Mutating a minibinder against an Asgard ferredoxin-type protein

The target is a 4Fe-4S ferredoxin-type domain-containing protein from the Asgard group.

Target sequence, possibly a single domain: MVMKTDILVDWEKCGDPRECKRCLQVCPQALFIMYSPQWDSDDPDVWRVDVAFTDLCVRCGDCVEVCPDDAITIR

Starting binder: HGYPEFQYFLNKRGTKYEIDIKIYPDDGKVFLDALLINLNTGEIDLIINDFEVLLKPKNFSLSRAKLIAIEAIKYIRQYQ

Computed backbone of the complex, before any changes:
């Protein structure tokens, strides 16, 4: 049986990821990706972080510890 | 004009990289631009311009663009 790691990012709690970048930079497996849901805008002002490669997660917890907004949960 | 943009950061053997990806429909097709930026030197180590993606424009969505961007990141991560 393969254990599956699930990482949840609460977009309502995460402030401006372009100014923060802590989870993007701290993860040793580089699991996080940043983009804007306002993709049809010339000057988007909403950006979010999502998870791309959860099968590479080593469950270190660094992303949870560095997040100033407590937006990240590892299940 | 606006279209999906993605940023991805990684640290490999002490070198910090940024991967920037843009996916846009144009002329009945879907295209991808990408940059691999060495943040330690400020140099661009890889440039991809106007790479045609096998996706019909009517199926284009943010979620589809994200999947394409993830696949592009997989290939670019292996470049260096």
């Amino acid at each position: 049986m393969v254990m599956k790691t699930d990482i949840l990012v609460d977009w309502e709690k995460c402030g401006d990821p372009r100014e923060c970048k802590r989870c993007l930079q701290v993860c040793p497996q580089a699991l996080f990706i940043m983009y804007s849901p306002q993709w049809d805008s010339d000057d988007p002002d909403v950006w979010r972080v999502d998870v791309a490669f959860t099968d590479l997660c080593v469950r270190c917890g660094d992303c949870v510890e560095v997040c100033p907004d407590d937006a990240i949960t590892i299940r | 004009h606006g279209y999906p943009e993605f940023q991805y950061f990684l640290n490999k053997r002490g070198t910090k990289y940024e991967i920037d990806i843009k996916i846009y429909p144009d002329d009945g097709k879907v295209f991808l631009d990408a940059l691999l930026i060495n943040l330690n030197t400020g140099e661009i180590d890889l440039i991809i311009n106007d790479f045609e993606v096998l996706l019909k424009p009517k199926n284009f969505s943010l979620s589809r663009a994200k999947l394409i961007a993830i696949e592009a990141i997989k290939y670019i991560r292996q470049y260096q």

All structures and binding outcomes here are computed predictions, and none comes from a laboratory measurement.

The first mutation, P4→I in the binder's first strand, is predicted to strengthen binding. Both side chains rest against target W39. Elsewhere, binder G2 and Y3 lose backbone hydrogen bonds to target D42 and W39, and binder L62 parts from W39, so the contacts do not explain the gain. I4 is carried forward.

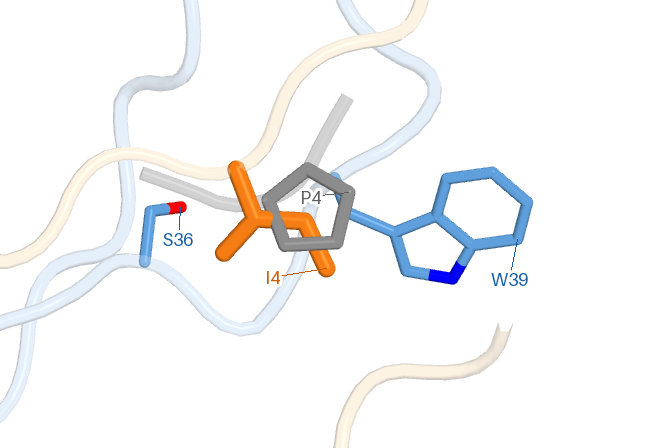
P4→I beside target S36 and W39, with the old side chain gray, the new one orange and target residues blue. Dashes in these pictures mark polar contacts in a single prediction; the discussion ignores those that don't recur across predictions.

A69→P, in the binder's helix, is predicted to bind far worse. Proline touches target I33 where alanine had no steady partner, and binder R77 gains a hydrogen bond to the backbone of target Q29. Proline cannot donate a helical hydrogen bond, however, and the likely strain may outweigh these additions.

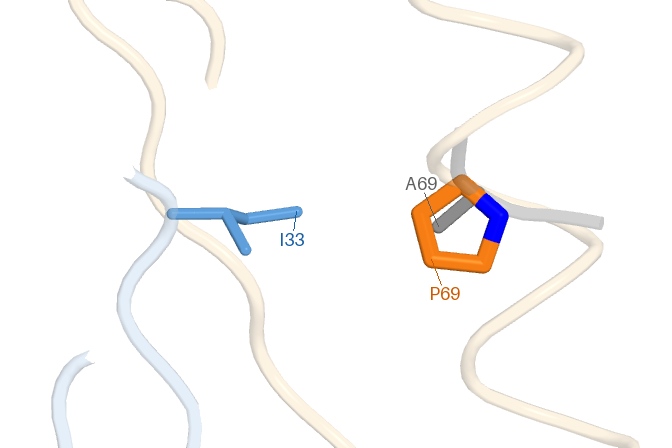
A69→P with target I33.

L10→M/I73→T is a predicted loss. Strand position 10 only grazes target A30 with either residue. In the helix, threonine keeps isoleucine's contact with target F53 but loses target I33. A smaller, polar side chain plausibly suits this hydrophobic pair less well, though the mutations are not tested separately.

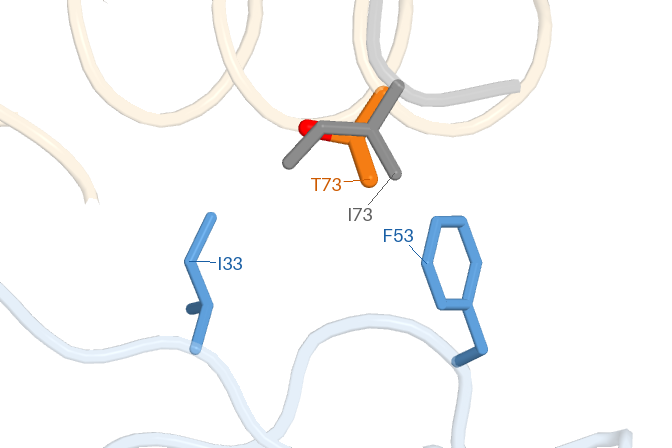
I73→T with target I33 and F53.

L62→F is predicted to weaken binding. Leucine and phenylalanine both meet target Y35 and P37 from the helix, so the contacts offer no clear reason. The larger, rigid ring may simply fit less comfortably.

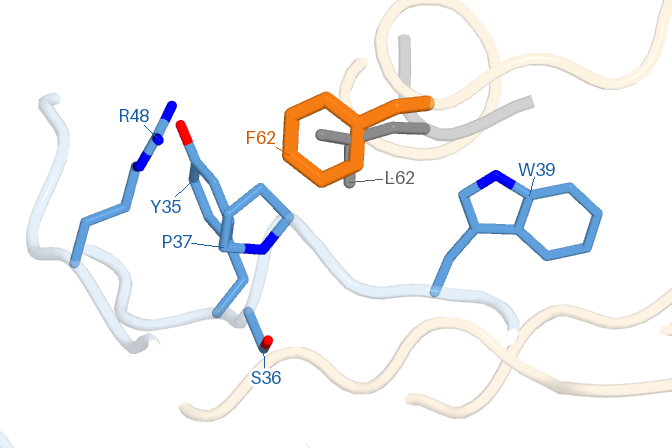
L62→F among target Y35, P37, W39 and R48.

E5→F/I47→L is predicted to be tolerated, without benefit, and is not kept. Binder position 5 lies against target W47 whether acidic or aromatic, while binder position 47, in the fourth strand, has no steady target contact with either residue.

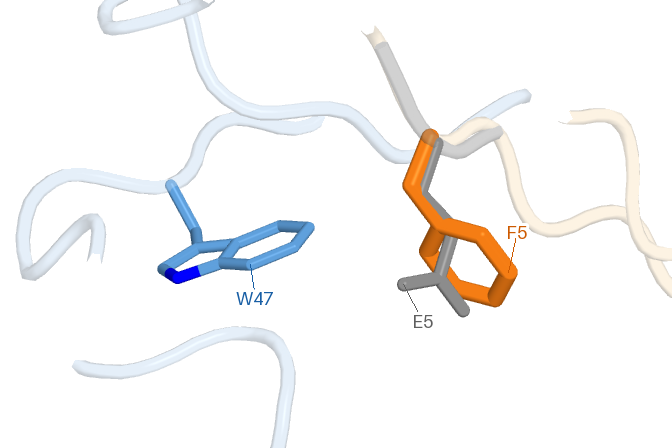
E5→F with target W47.

The variant G2→P/Y8→F/K74→E is predicted to bind worse. In the binder's opening loop, proline trades a faint touch on target W39 for contact with D40. Binder F8 keeps target A30 and F53 and adds F32, but without the tyrosine hydroxyl it loses a hydrogen bond to the A30 backbone. Helix position 74 stays against target F53 despite its reversed charge. The missing bond is one possible cause among several.

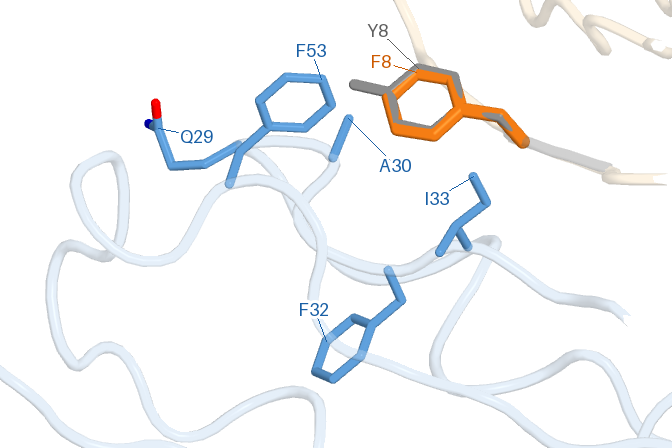
Y8→F near target A30, F32 and F53.

With E5→T/Q7→V, predicted binding is essentially unchanged, and neither mutation is adopted. Threonine still meets target W47, and valine preserves both the side-chain contact and the backbone hydrogen bond with target M34. Both β-branched residues suit a strand, and backbone pairing does not require glutamine's amide.

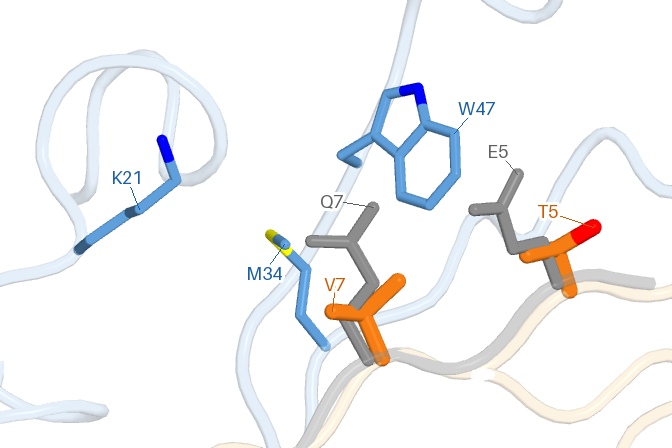
E5→T/Q7→V with target K21, M34 and W47.

I4→A/E5→Y/F6→L is predicted to be damaging. Along the first strand, alanine scarcely reaches target W39, and leucine keeps target Y35 but loses I33. Tyrosine retains target W47 and adds contact with P44 and a backbone hydrogen bond with S36. The reduced hydrophobic cover on either side of it may cost more than it supplies.

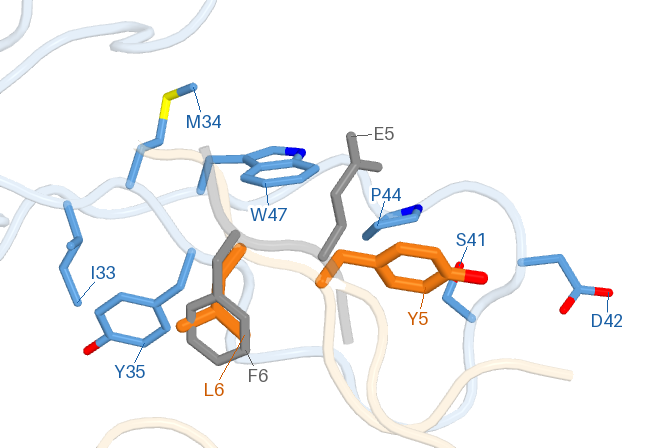
E5→Y/F6→L with target I33, Y35, P44 and W47.

E5→F on its own is predicted to be neutral. The ring lies against target W47 as glutamate does, with no evident reward for pairing aromatics. The best design so far still carries only P4→I.

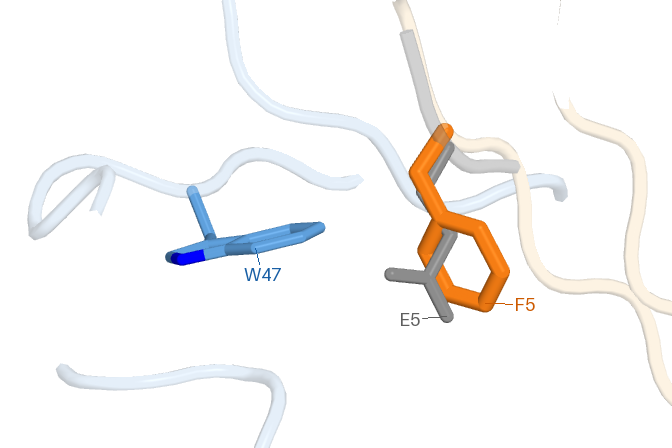
E5→F beside target W47.

I4→P/E5→F/Y75→I brings a predicted gain and becomes the best design so far. Binder positions 4 and 5 keep their respective partners, target W39 and W47, and helix position 75 has no steady contact before or after. Backbone hydrogen bonds form from binder G2 to target D40 and D42, and from binder Y3 to target W39. Proline may help organize this segment, yet replacing it was favorable earlier and E5→F alone was neutral. The benefit could come from Y75→I or from the combination.

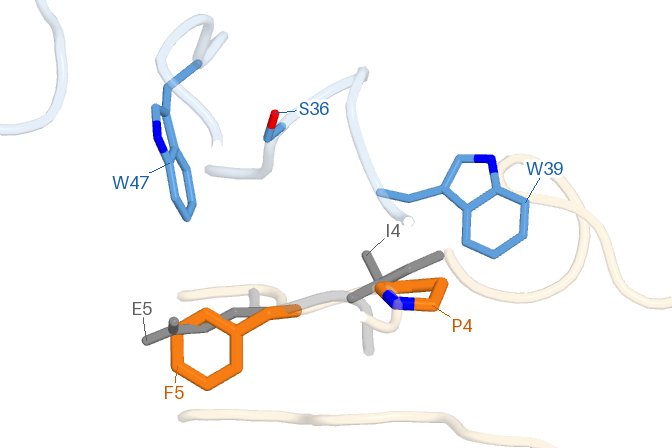
I4→P/E5→F with target S36, W39 and W47.

H1→P makes no appreciable difference to predicted binding and is set aside. Either residue, at the tip of the binder chain, only brushes target D40 and D42.

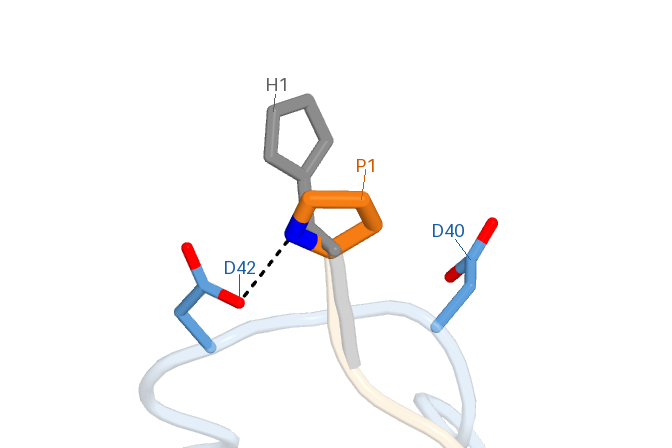
H1→P near target D40 and D42.

L62→M/K74→P is predicted to weaken binding. Methionine retains target Y35 and W39 but gives up P37, and proline touches target F53 as lysine does. Either the lost contact or a proline in the helix could be responsible.

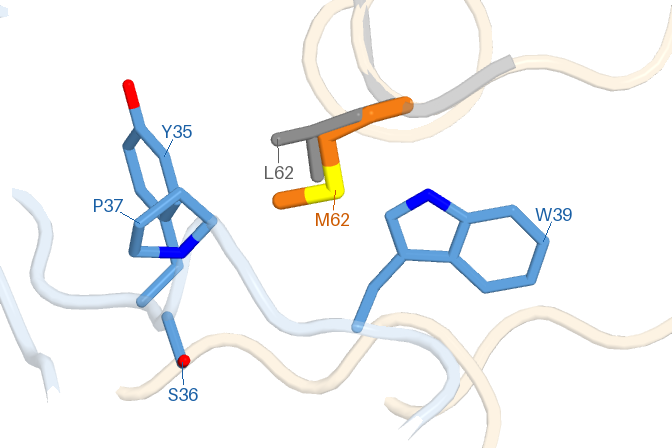
L62→M with target Y35, P37 and W39.

H1→P/Q7→L is predicted to be advantageous, and both mutations are carried forward. Binder P1 now rests on target D40, and the pose shifts. Whereas glutamine paired with target M34, leucine lies against target I33 and F53, a hydrophobic surface suited to its branched hydrocarbon. Because H1→P alone was neutral, Q7→L is the likelier driver, perhaps with help from proline.

The neighboring residues change partners too. The earlier backbone hydrogen bonds of binder G2 and Y3 give way to a pairing of binder G2, P4 and F6 with target W39, S36 and M34, respectively. Binder Y3 settles against target P37 and W39, and binder Y8 now faces target K21, L24 and Q25.

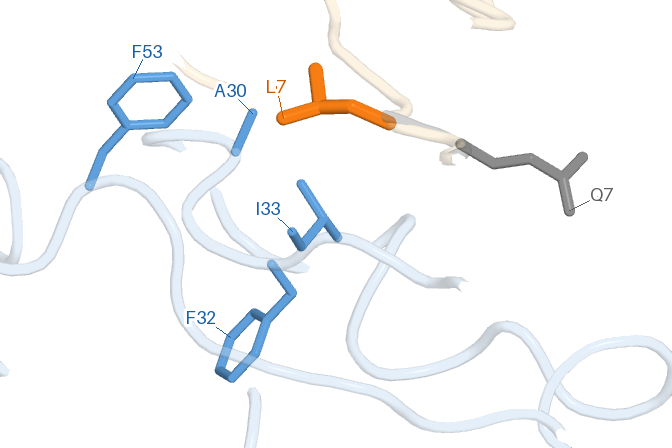
Q7→L with target A30, F32, I33 and F53, the old binder superimposed on the new pose.

A large predicted loss follows from L62→R/I70→D, both in the helix. Arginine keeps target Y35, loses P37 and brings its positive charge close to target R48. Aspartate retains target F53 but loses I33 and A52. Binder G2 and P4 also lose their backbone bonds, although binder K66 gains a hydrogen bond to the backbone of target V51. Charge repulsion and a carboxylate on a hydrophobic surface probably both contribute.

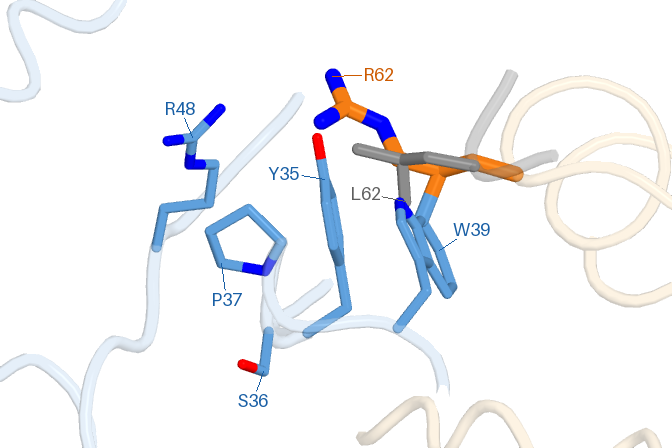
L62→R among target Y35, P37, W39 and R48.

G2→R/Y3→R/P4→N is predicted to bind worse. Binder R2 has no steady contact, forfeiting glycine's backbone bond with target W39. Binder R3 stays against W39 and hydrogen-bonds to the target backbone at Q38 and W39, but loses P37. Asparagine only skims target S36 and W47, without proline's backbone bond to S36. The new side-chain bonds seem a poor substitute for backbone pairing.

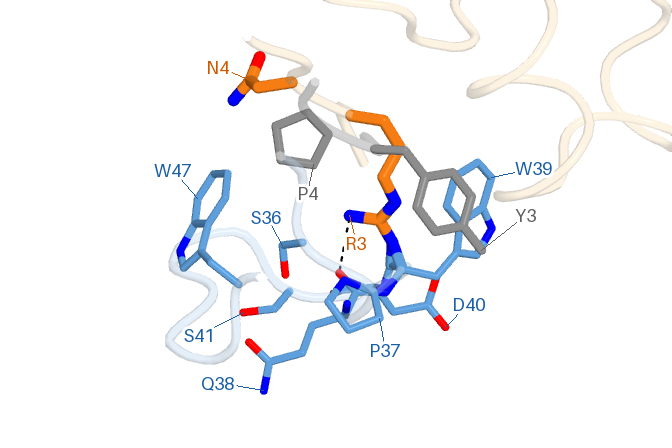
Y3→R/P4→N with target S36, P37, Q38, W39 and W47.

The loop mutation F60→R is predicted to be tolerated, with no gain, and is not retained. Arginine preserves the contact with target W39 and adds a salt bridge to target D40. Such a pair may do little more than repay the cost of taking its charges away from water.

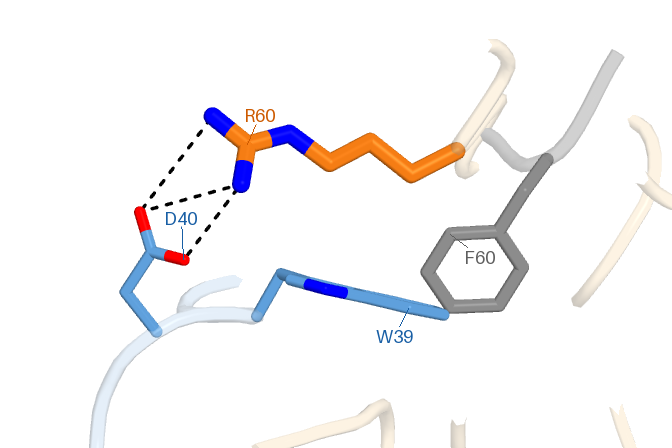
F60→R with target W39 and D40.

For P1→H/G2→R/Y3→K, the prediction is weaker binding. Histidine exchanges contact with target D40 for a glancing touch on D42, and arginine again loses glycine's bond to target W39. Lysine keeps W39 and bonds to the target backbone there and at S41, but leaves P37. Binder P4, though unchanged, loses its bond to target S36, suggesting that the disturbance spreads along the strand.

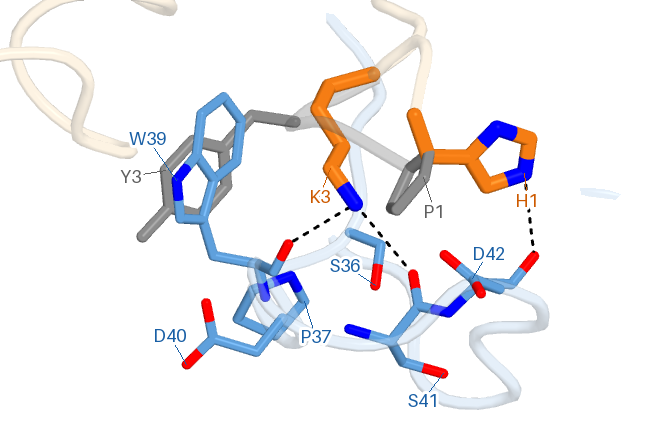
P1→H/Y3→K with target P37, W39, D40, S41 and D42.

P4→H/Y8→Q/L62→F is predicted to be severely damaging. Histidine loses the backbone bond to target S36 and the contact with target W47, while binder G2 loses its bond to target W39. Glutamine replaces tyrosine's broad contact across target K21, L24 and Q25 with a hydrogen bond to Q25. Phenylalanine keeps target Y35 and P37, but was unfavorable alone in the earlier pose. All three mutations may share in the loss.

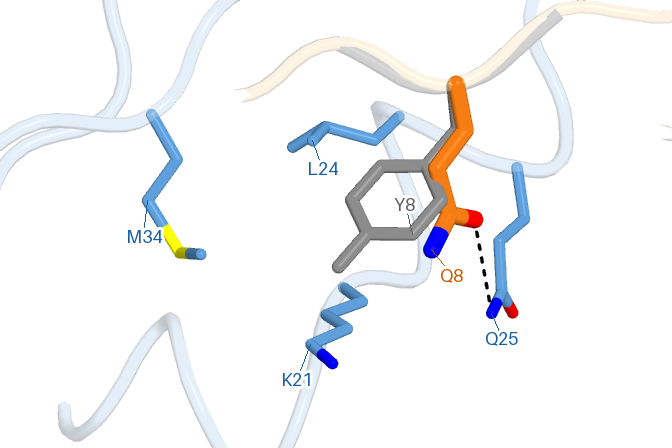
Y8→Q with target K21, L24, Q25 and M34.

The best design overall carries H1→P/E5→F/Q7→L/Y75→I, with the original proline restored at position 4. It is predicted to bind far better than the starting binder, and its interface is modelled with confidence.

Final binder: PGYPFFLYFLNKRGTKYEIDIKIYPDDGKVFLDALLINLNTGEIDLIINDFEVLLKPKNFSLSRAKLIAIEAIKIIRQYQ

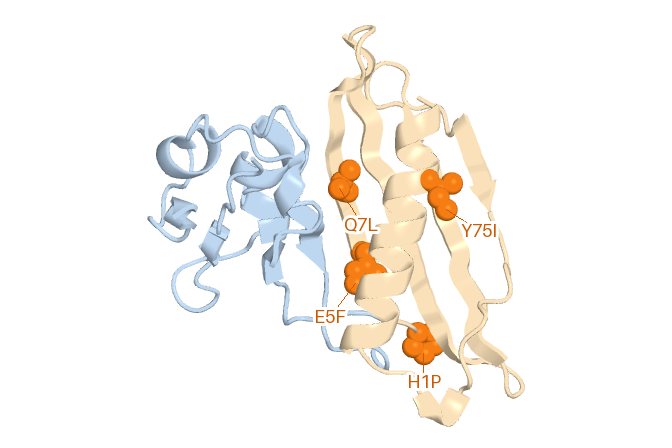
The final complex, with the target pale blue, the binder pale orange and side chains that differ from the start as orange spheres.

The predictions favor a binder whose opening loop and strand pair backbone to backbone with target M34, S36 and W39. In the preferred pose, this segment has glycine at position 2, tyrosine at 3 against target P37 and W39, and proline at 4 and phenylalanine at 6 against target W47. Leucine at 7 covers target I33 and F53, and tyrosine at 8 spreads over target K21, L24 and Q25. Most of these preferences are inferred from combined mutations.

From the helix, the predictions favor leucine at 62 against target Y35 and P37, and isoleucines at 70 and 73 around target F53. Binder K66 forms a salt bridge with target D50, and binder R77 bonds to the backbone of target Q29 and A30, although neither is varied. Binder positions 1, 5 and 60 accept substitutions in the poses where each is tested alone. The changes to avoid are proline in the helix, phenylalanine at 62, positive charge near target R48, polar replacements facing target I33 and F53, and long basic side chains at 2 and 3 that accompany a loss of backbone pairing.